# Substitutions in a minibinder against ADP-ribosylation factor-like protein 6

The binder covers a mostly helical surface of ADP-ribosylation factor-like protein 6 from Paramecium, where hydrophobic side chains and an accessible stretch of backbone lie among charged residues.

Target sequence: MGGAFGKRKVQVLVVGLDNSGKTSIINALKNEKNATVAPTVGFNKDSVEKFNLNFQFSDMSGQNQYRGMWEQYATKIDGLIFVIDSSDKIRFGIALDEFKLLLETPGFSKDLPILVYANKQDSPDAQNPQFFIDYLELKQYKNPSQCFAGSAKTGVGLDQGLEWLSAKIQQVKPK

Starting binder sequence: MVEKYEDFSDEEAKEKAIEFVEKYKEGKIDPEKDEDDLKEFSIWLQEKMFKSRKNKKLYKRFRRLYLDIYRIIKDIQKRKQ

Here is the predicted structure of the unmutated complex.
Amino acid sequence: MGGAFGKRKVQVLVVGLDNSGKTSIINALKNEKNATVAPTVGFNKDSVEKFNLNFQFSDMSGQNQYRGMWEQYATKIDGLIFVIDSSDKIRFGIALDEFKLLLETPGFSKDLPILVYANKQDSPDAQNPQFFIDYLELKQYKNPSQCFAGSAKTGVGLDQGLEWLSAKIQQVKPK
Amino acid sequence: MVEKYEDFSDEEAKEKAIEFVEKYKEGKIDPEKDEDDLKEFSIWLQEKMFKSRKNKKLYKRFRRLYLDIYRIIKDIQKRKQ
Repeated sequence: MGGAFGKRKVQVLVVGLDNSGKTSIINALKNEKNATVAPTVGFNKDSVEKFNLNFQFSDMSGQNQYRGMWEQYATKIDGLIFVIDSSDKIRFGIALDEFKLLLETPGFSKDLPILVYANKQDSPDAQNPQFFIDYLELKQYKNPSQCFAGSAKTGVGLDQGLEWLSAKIQQVKPK
Repeated sequence: MVEKYEDFSDEEAKEKAIEFVEKYKEGKIDPEKDEDDLKEFSIWLQEKMFKSRKNKKLYKRFRRLYLDIYRIIKDIQKRKQ
């Protein structure tokens, strides 16, 4: 079927610790009425049409998977979403380890936009996005990067992050 | 900020971590009395770990201590479920 009526498909990898809210964020982004376009496409499980793009989300977990990830996906993904439970202070160190492991994987693209969701901002214990910009040392990477406050529970903040990611993806030439 | 541990030296941090680990091994960790202190110590260790990130030996030391304490906390929380 012709691409003249379809939005550009972009592959976005979603990463984060278990119980960080990765799946909940993807589901919250899909819950708009227009996201149901995917059922006719069938098994396009994590597809969202927003901001002139058709986002294809892939959920990845487990540290062993990072080792071969960039060799396999380096030319196939257009963006990265890293999800942190911003209220779970005892796991910030674990999350930092996962983030560094991912970015230090051989073959990691320096051009890949990185969206960080500081999730669970509905919690009174949540740290703000600036804390994670500093904690993850986002400014030290050449990648376009930003951290947005978000809540999968309320939906607040999620579209702002995805809009930012859309803009960064569209600034890079289509493959 | 975790004020209780603010002035701990590196050696005091190690001694405190050993104290918790030994108490845990002996089955003497009381979730109601110790969980908050473990959490505060864990957060402080993470701050030290991050602040020492340019010193490979010191980073690995604090990271090891943090992981030991985190494992105890996770076990306590699992038991409460």

The surface runs from K89 to K100 and takes in D134, Y135 and the loop residue E137. The 81-residue binder meets it mainly with helices 2 and 3, and every residue numbered 89 or higher below belongs to the target. All structures and changes in binding come from a computational model's assessment of predicted interfaces, not from measurement. Each variant is compared with the parent sequence, the best design up to that point.

## F50M

F50, in binder helix 2, packs against the target's Y135 and E137. What happens when methionine replaces the ring?

F50M is predicted to be beneficial and joins the parent sequence. M50 keeps the Y135 contact and leaves E137. Elsewhere, Q46 gains a hydrogen bond to Y135, Y66 gains one to the G93 backbone, and Y59 switches its bond from D97 to K100, while Q46 and M49 ease away from G93. The flexible side chain may let the helices settle into better hydrogen-bonding positions.

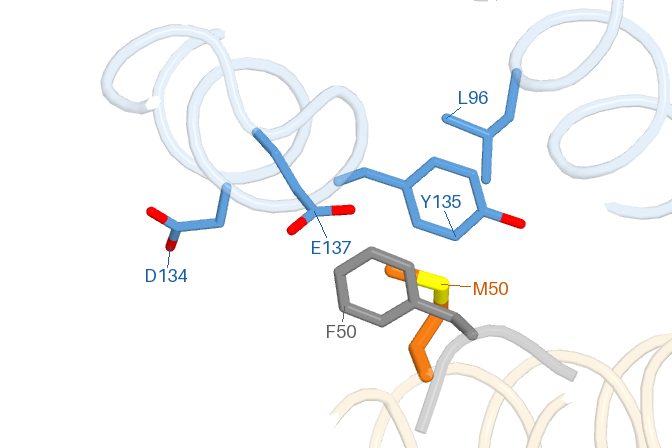
F50M near target L96, D134, Y135 and E137, with the old side chain gray, the new one orange and target residues blue. Each close-up shows one of several predicted models, with close polar atoms joined by dashes; only those that persist from model to model count as bonds in the text.

## Q46N on the F50M background

Q46, in helix 2, hydrogen-bonds to Y135 and to the backbone of K89, I90 and G93. How does an amide one carbon shorter compare?

The variant scores far below the parent. It has no reliable predicted pose, so its contacts cannot be read. Asparagine plausibly lacks the reach to join these partners.

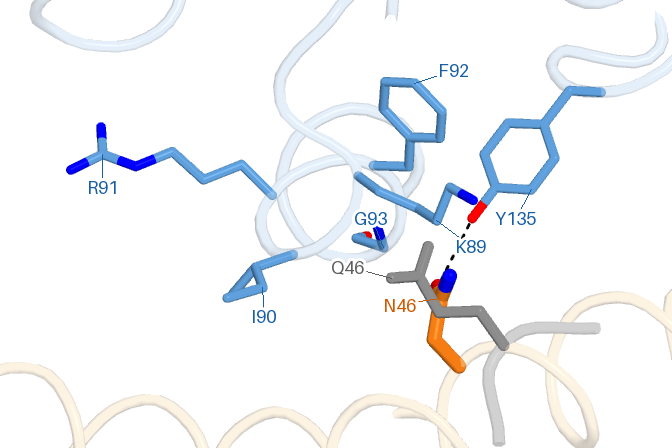
Q46N beside target K89 to G93 and Y135.

## L67R

L67, in helix 3, only grazes the target's I94 and D97. What does arginine do here?

L67R is a better predicted binder and is carried forward. R67 packs on I94 and forms a salt bridge with D97, and the binder's R63 also packs against D97. Arginine probably suits this mixed site because its hydrocarbon stem can cover the isoleucine while its charged tip meets the aspartate.

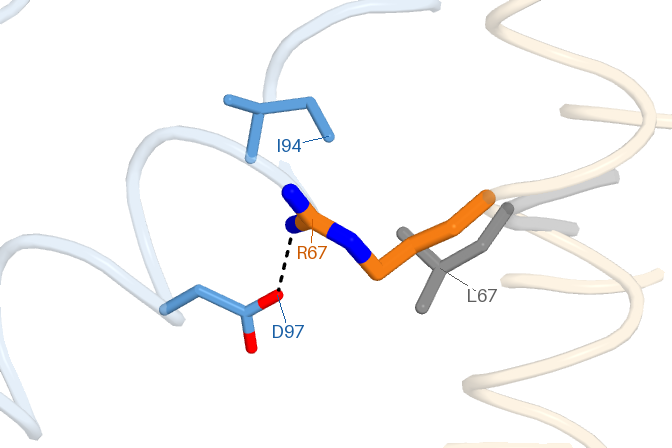
L67R beside target I94 and D97.

## Q46N on the F50M + L67R background

Q46 now bonds to Y135 and the backbone of K89 and G93. How does asparagine fare in this parent?

The calculation strongly disfavors it, and again cannot place the binder with confidence. The added salt bridge on helix 3 apparently cannot make up for the shorter amide.

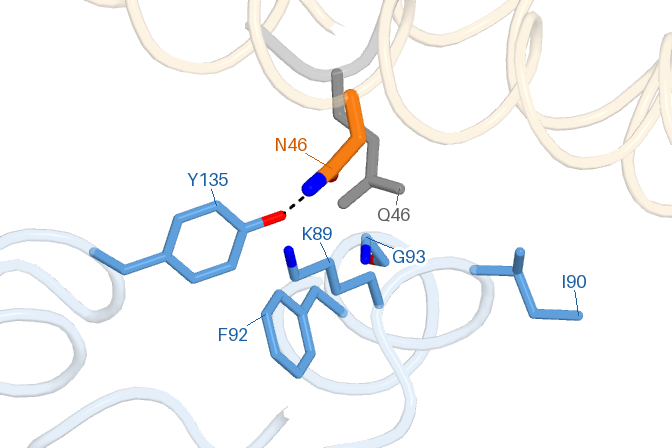
Q46N with target K89, I90, F92, G93 and Y135.

## Q77E

Q77, late in helix 3, brushes the target's I90. What follows from giving it a negative charge?

Q77E scores above the parent, which becomes F50M + L67R + Q77E. E77 forms a salt bridge with R91, and the binder's Y70 gains a hydrogen bond to the same arginine. The glutamate may hold R91 where the tyrosine can also engage it.

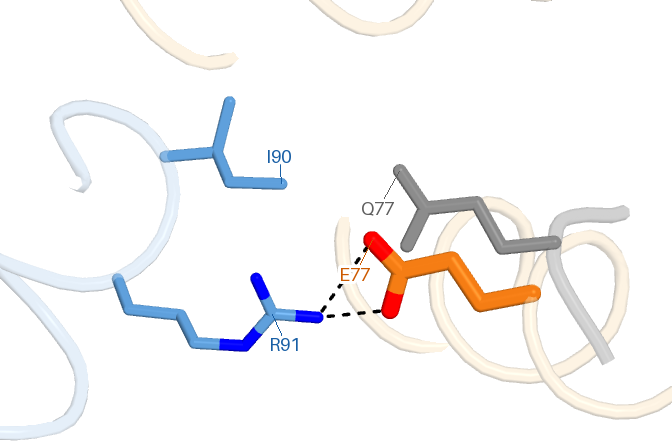
Q77E beside target I90 and R91.

## Q46N on the F50M + L67R + Q77E background

Q46 still links Y135 with the backbone of K89 and G93. What does shortening it do with E77 present?

Q46N is predicted to be deleterious, though less severely than before. This time there is a pose to inspect: N46 bonds to and packs on Y135 but makes neither backbone bond. This supports the idea that glutamine's length is needed to span the site.

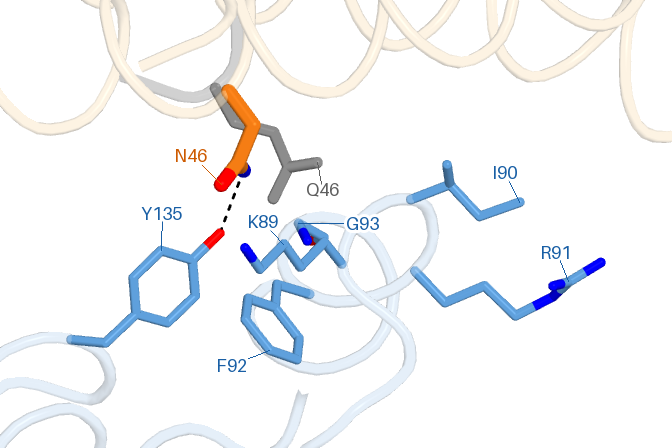
Q46N shown against target K89 to G93 and Y135.

## F8Y

F8 sits in a loop near the binder's N-terminus and has no lasting contact with the target. Does adding a hydroxyl matter?

The substitution is predicted to be neutral, and the parent keeps F8. Y8 also stays clear of the target, so the hydroxyl has no partner there.

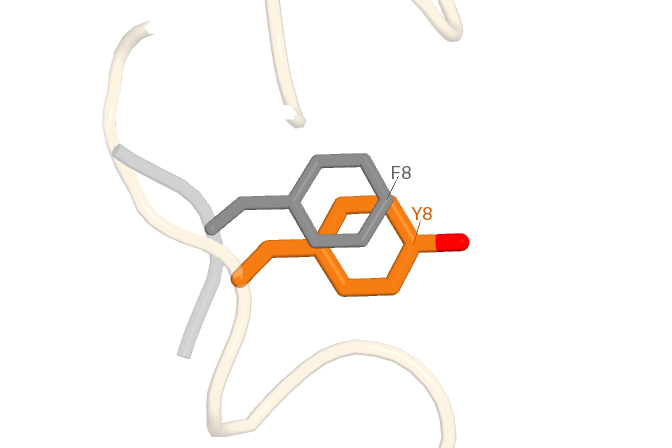
F8Y, with no target residue close enough to be drawn.

## E32D

E32, in helix 2, makes no consistent target contact. What is the effect of a shorter acidic side chain?

E32D scores about level with the parent and is not retained. D32 preserves the charge and likewise lies off the interface, which probably explains the indifference.

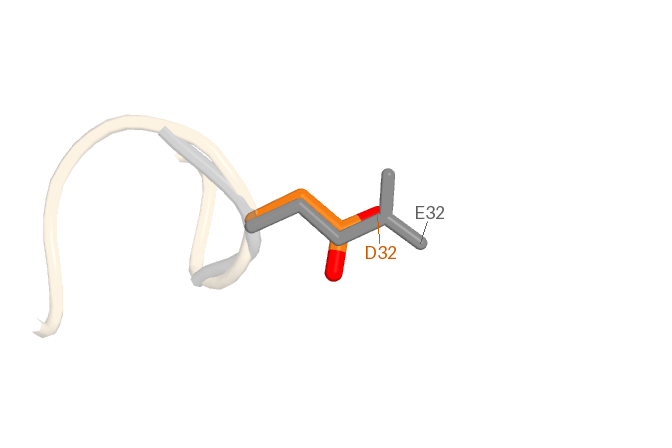
E32D, with no target residue within drawing range.

## R53K

R53, in the loop after helix 2, bonds to the D134 backbone and both packs on and forms a salt bridge with E137. How does lysine compare?

The calculation has no real preference, and R53 stays. K53 makes only glancing contact with D134 and E137, so arginine's specific bonds seem dispensable. A nearby positive charge may be enough at this acidic edge.

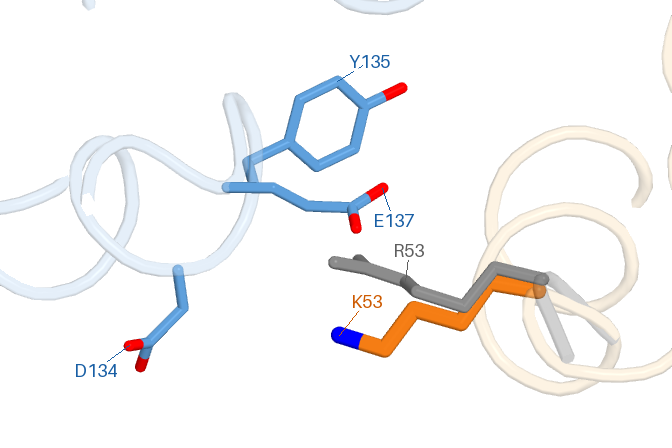
R53K near target D134, Y135 and E137.

## M49V

M49, in helix 2, lightly touches G93, L96 and Y135. What happens with the shorter, branched valine?

M49V is a much poorer predicted binder. V49 retains only a faint contact with L96. M50 shifts from L96 to D134, Y70 picks up I90, and R53 loses its backbone bond and salt bridge.

The contacts do not fully explain the drop, since R53K gives up those same bonds without a predicted penalty. Valine may leave a gap, or its branching next to the backbone may disturb the helix.

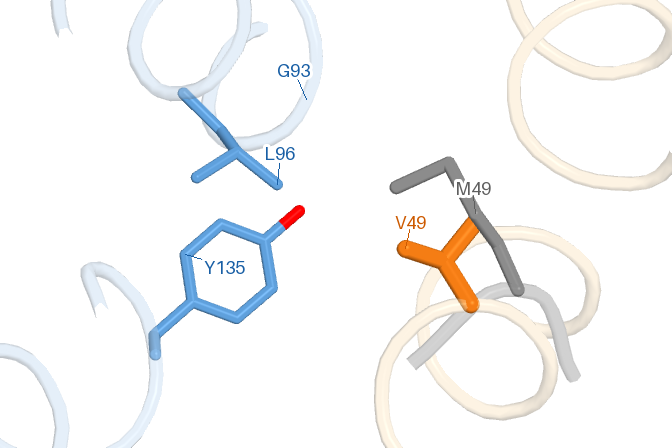
M49V beside target G93, L96 and Y135.

## S42A

S42, in helix 2, just reaches I90. What comes of removing its hydroxyl?

Predicted binding is essentially unchanged, and the parent keeps serine. A42 has no persistent target contact, while Q46 gains some packing on G93. The hydroxyl appears to contribute little.

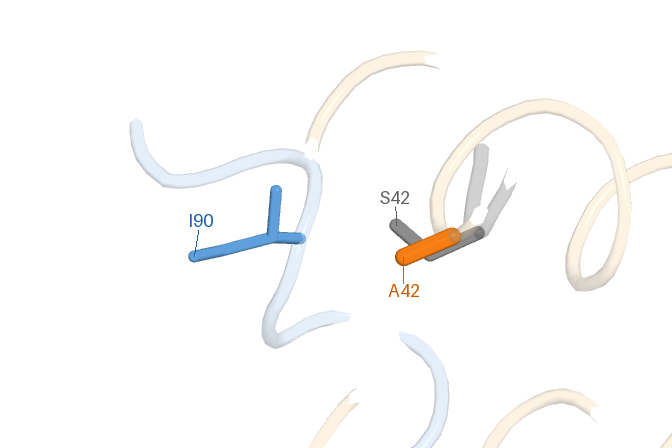
S42A near target I90.

## Q46L

Q46 bonds to Y135 and the backbone of K89 and G93. How does a nonpolar side chain of similar bulk perform?

Leucine is strongly disfavored by the calculation. L46 packs on G93 but cannot make any of those hydrogen bonds. Together with Q46N, this suggests that the position needs both a polar tip and the length to deliver it.

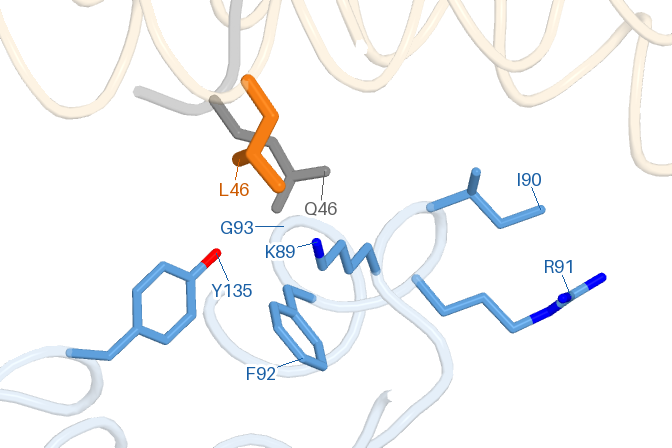
Q46L beside target K89 to G93 and Y135.

## R67S

R67 lies against I94 and pairs with D97. What does a small polar residue do in its place?

R67S scores well below the parent, by a large margin. S67 makes no stable contact with the target and is presumably too short to reach either partner.

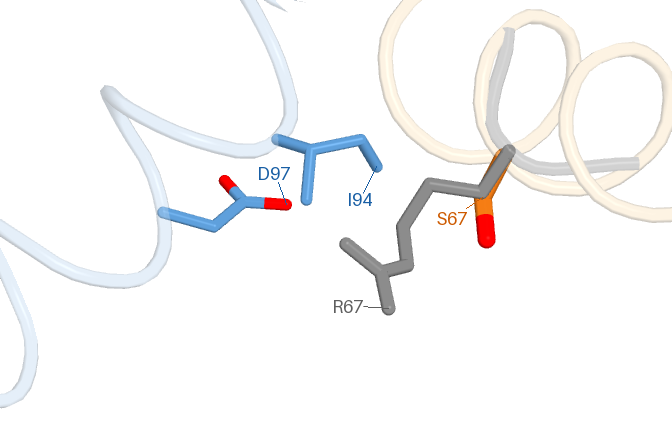
R67S beside target I94 and D97.

## R63H

R63, one turn earlier in helix 3, packs on D97 and forms a salt bridge with it. What changes with histidine?

R63H is predicted to be neutral, so the parent stands. H63 still packs on D97 and offers a hydrogen bond in place of the salt bridge. With R67 already pairing with this aspartate, a second full charge may be unnecessary.

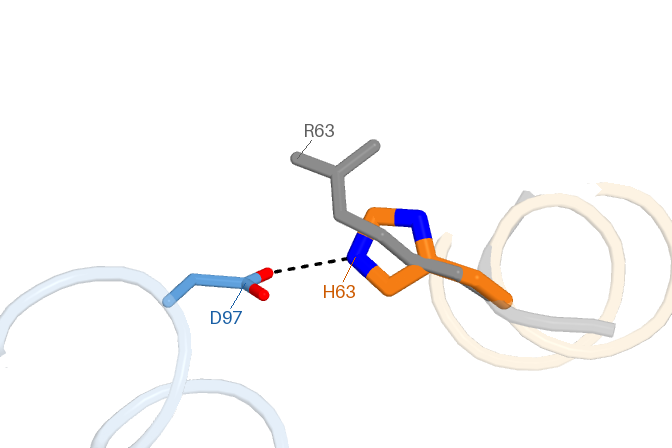
R63H beside target D97.

## R67M

R67 contacts I94 with its stem and D97 with its charge. How does long, uncharged methionine compare?

R67M is a poorer predicted binder, though the loss is smaller than with serine. M67 keeps the I94 packing but has no salt bridge. Both parts of arginine therefore seem to count: methionine supplies one and serine neither, while the original leucine scarcely engages the site.

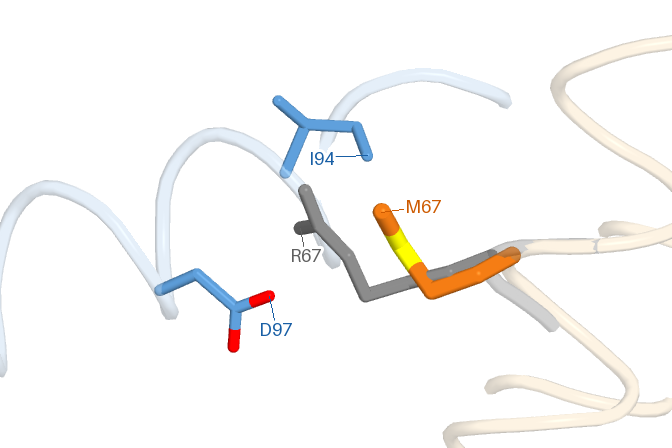
R67M beside target I94 and D97.

## Y70E

Y70, in helix 3, packs on R91 and I94 and hydrogen-bonds to R91. What happens when an acid faces that arginine?

Y70E is predicted to be strongly deleterious. E70 does form a salt bridge with R91 and still packs on I94, and the binder's I73 gains contact with I90. However, the packing on R91 disappears, as do the hydrogen bonds from R53 to D134 and from Y59 to K100. The broad ring probably seats the binder in a way that charge cannot, especially with E77 already serving R91.

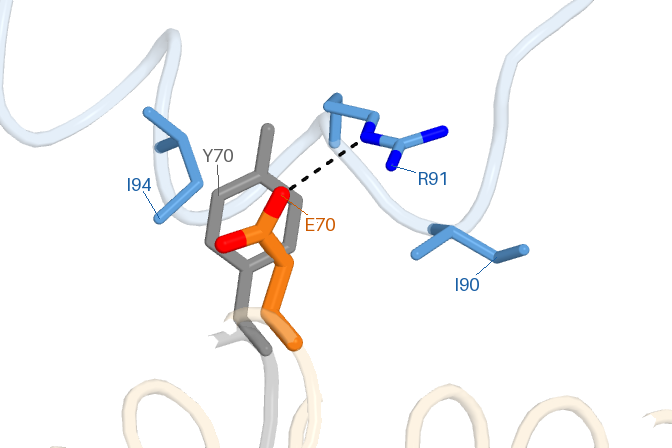
Y70E beside target I90, R91 and I94.

## Y70K

Y70 rests on I94 and both packs on and bonds to R91. How does a flexible, positively charged side chain fare?

This variant also falls far below the parent in the calculation, and no dependable pose emerges. Lysine may repel R91, but since both charges score poorly here, loss of the tyrosine ring is the likelier common cause.

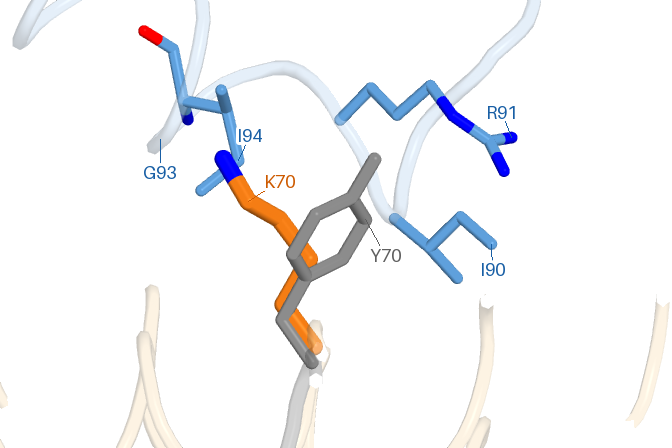
Y70K laid onto the parent's pose, with target I90, R91, G93 and I94.

## The resulting design

The best design is F50M + L67R + Q77E. It scores far above the starting binder, and its interface is predicted with confidence.

Final binder sequence: MVEKYEDFSDEEAKEKAIEFVEKYKEGKIDPEKDEDDLKEFSIWLQEKMMKSRKNKKLYKRFRRLYRDIYRIIKDIEKRKQ

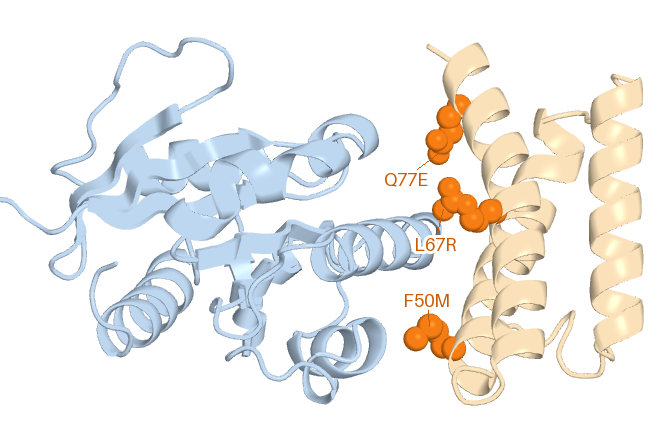
The whole final complex, with the target pale blue, the binder pale orange and the side chains that differ from the start as orange spheres.

## What this target wants from a binder

On helix 2, the predictions favor glutamine at 46, long and polar enough to link the target's K89 and G93 backbone with Y135. Next to it they prefer methionine to valine at 49, and methionine to phenylalanine at 50, against L96 and Y135.

On helix 3, they favor arginine at 67 to cover I94 and pair with D97, tyrosine at 70 to pack on R91 and I94, and glutamate at 77 to pair with R91. Binder residues K39, I43, Y59 and Y66 also contact the target but are never substituted, so their requirements remain unknown.

The model tolerates lysine at 53, histidine at 63, alanine at 42 and conservative changes at the off-interface positions 8 and 32. It argues against shortening Q46 or making it nonpolar, putting valine at 49, stripping R67 of its charge or reach, and trading the ring of Y70 for a charged side chain, even one that makes a salt bridge.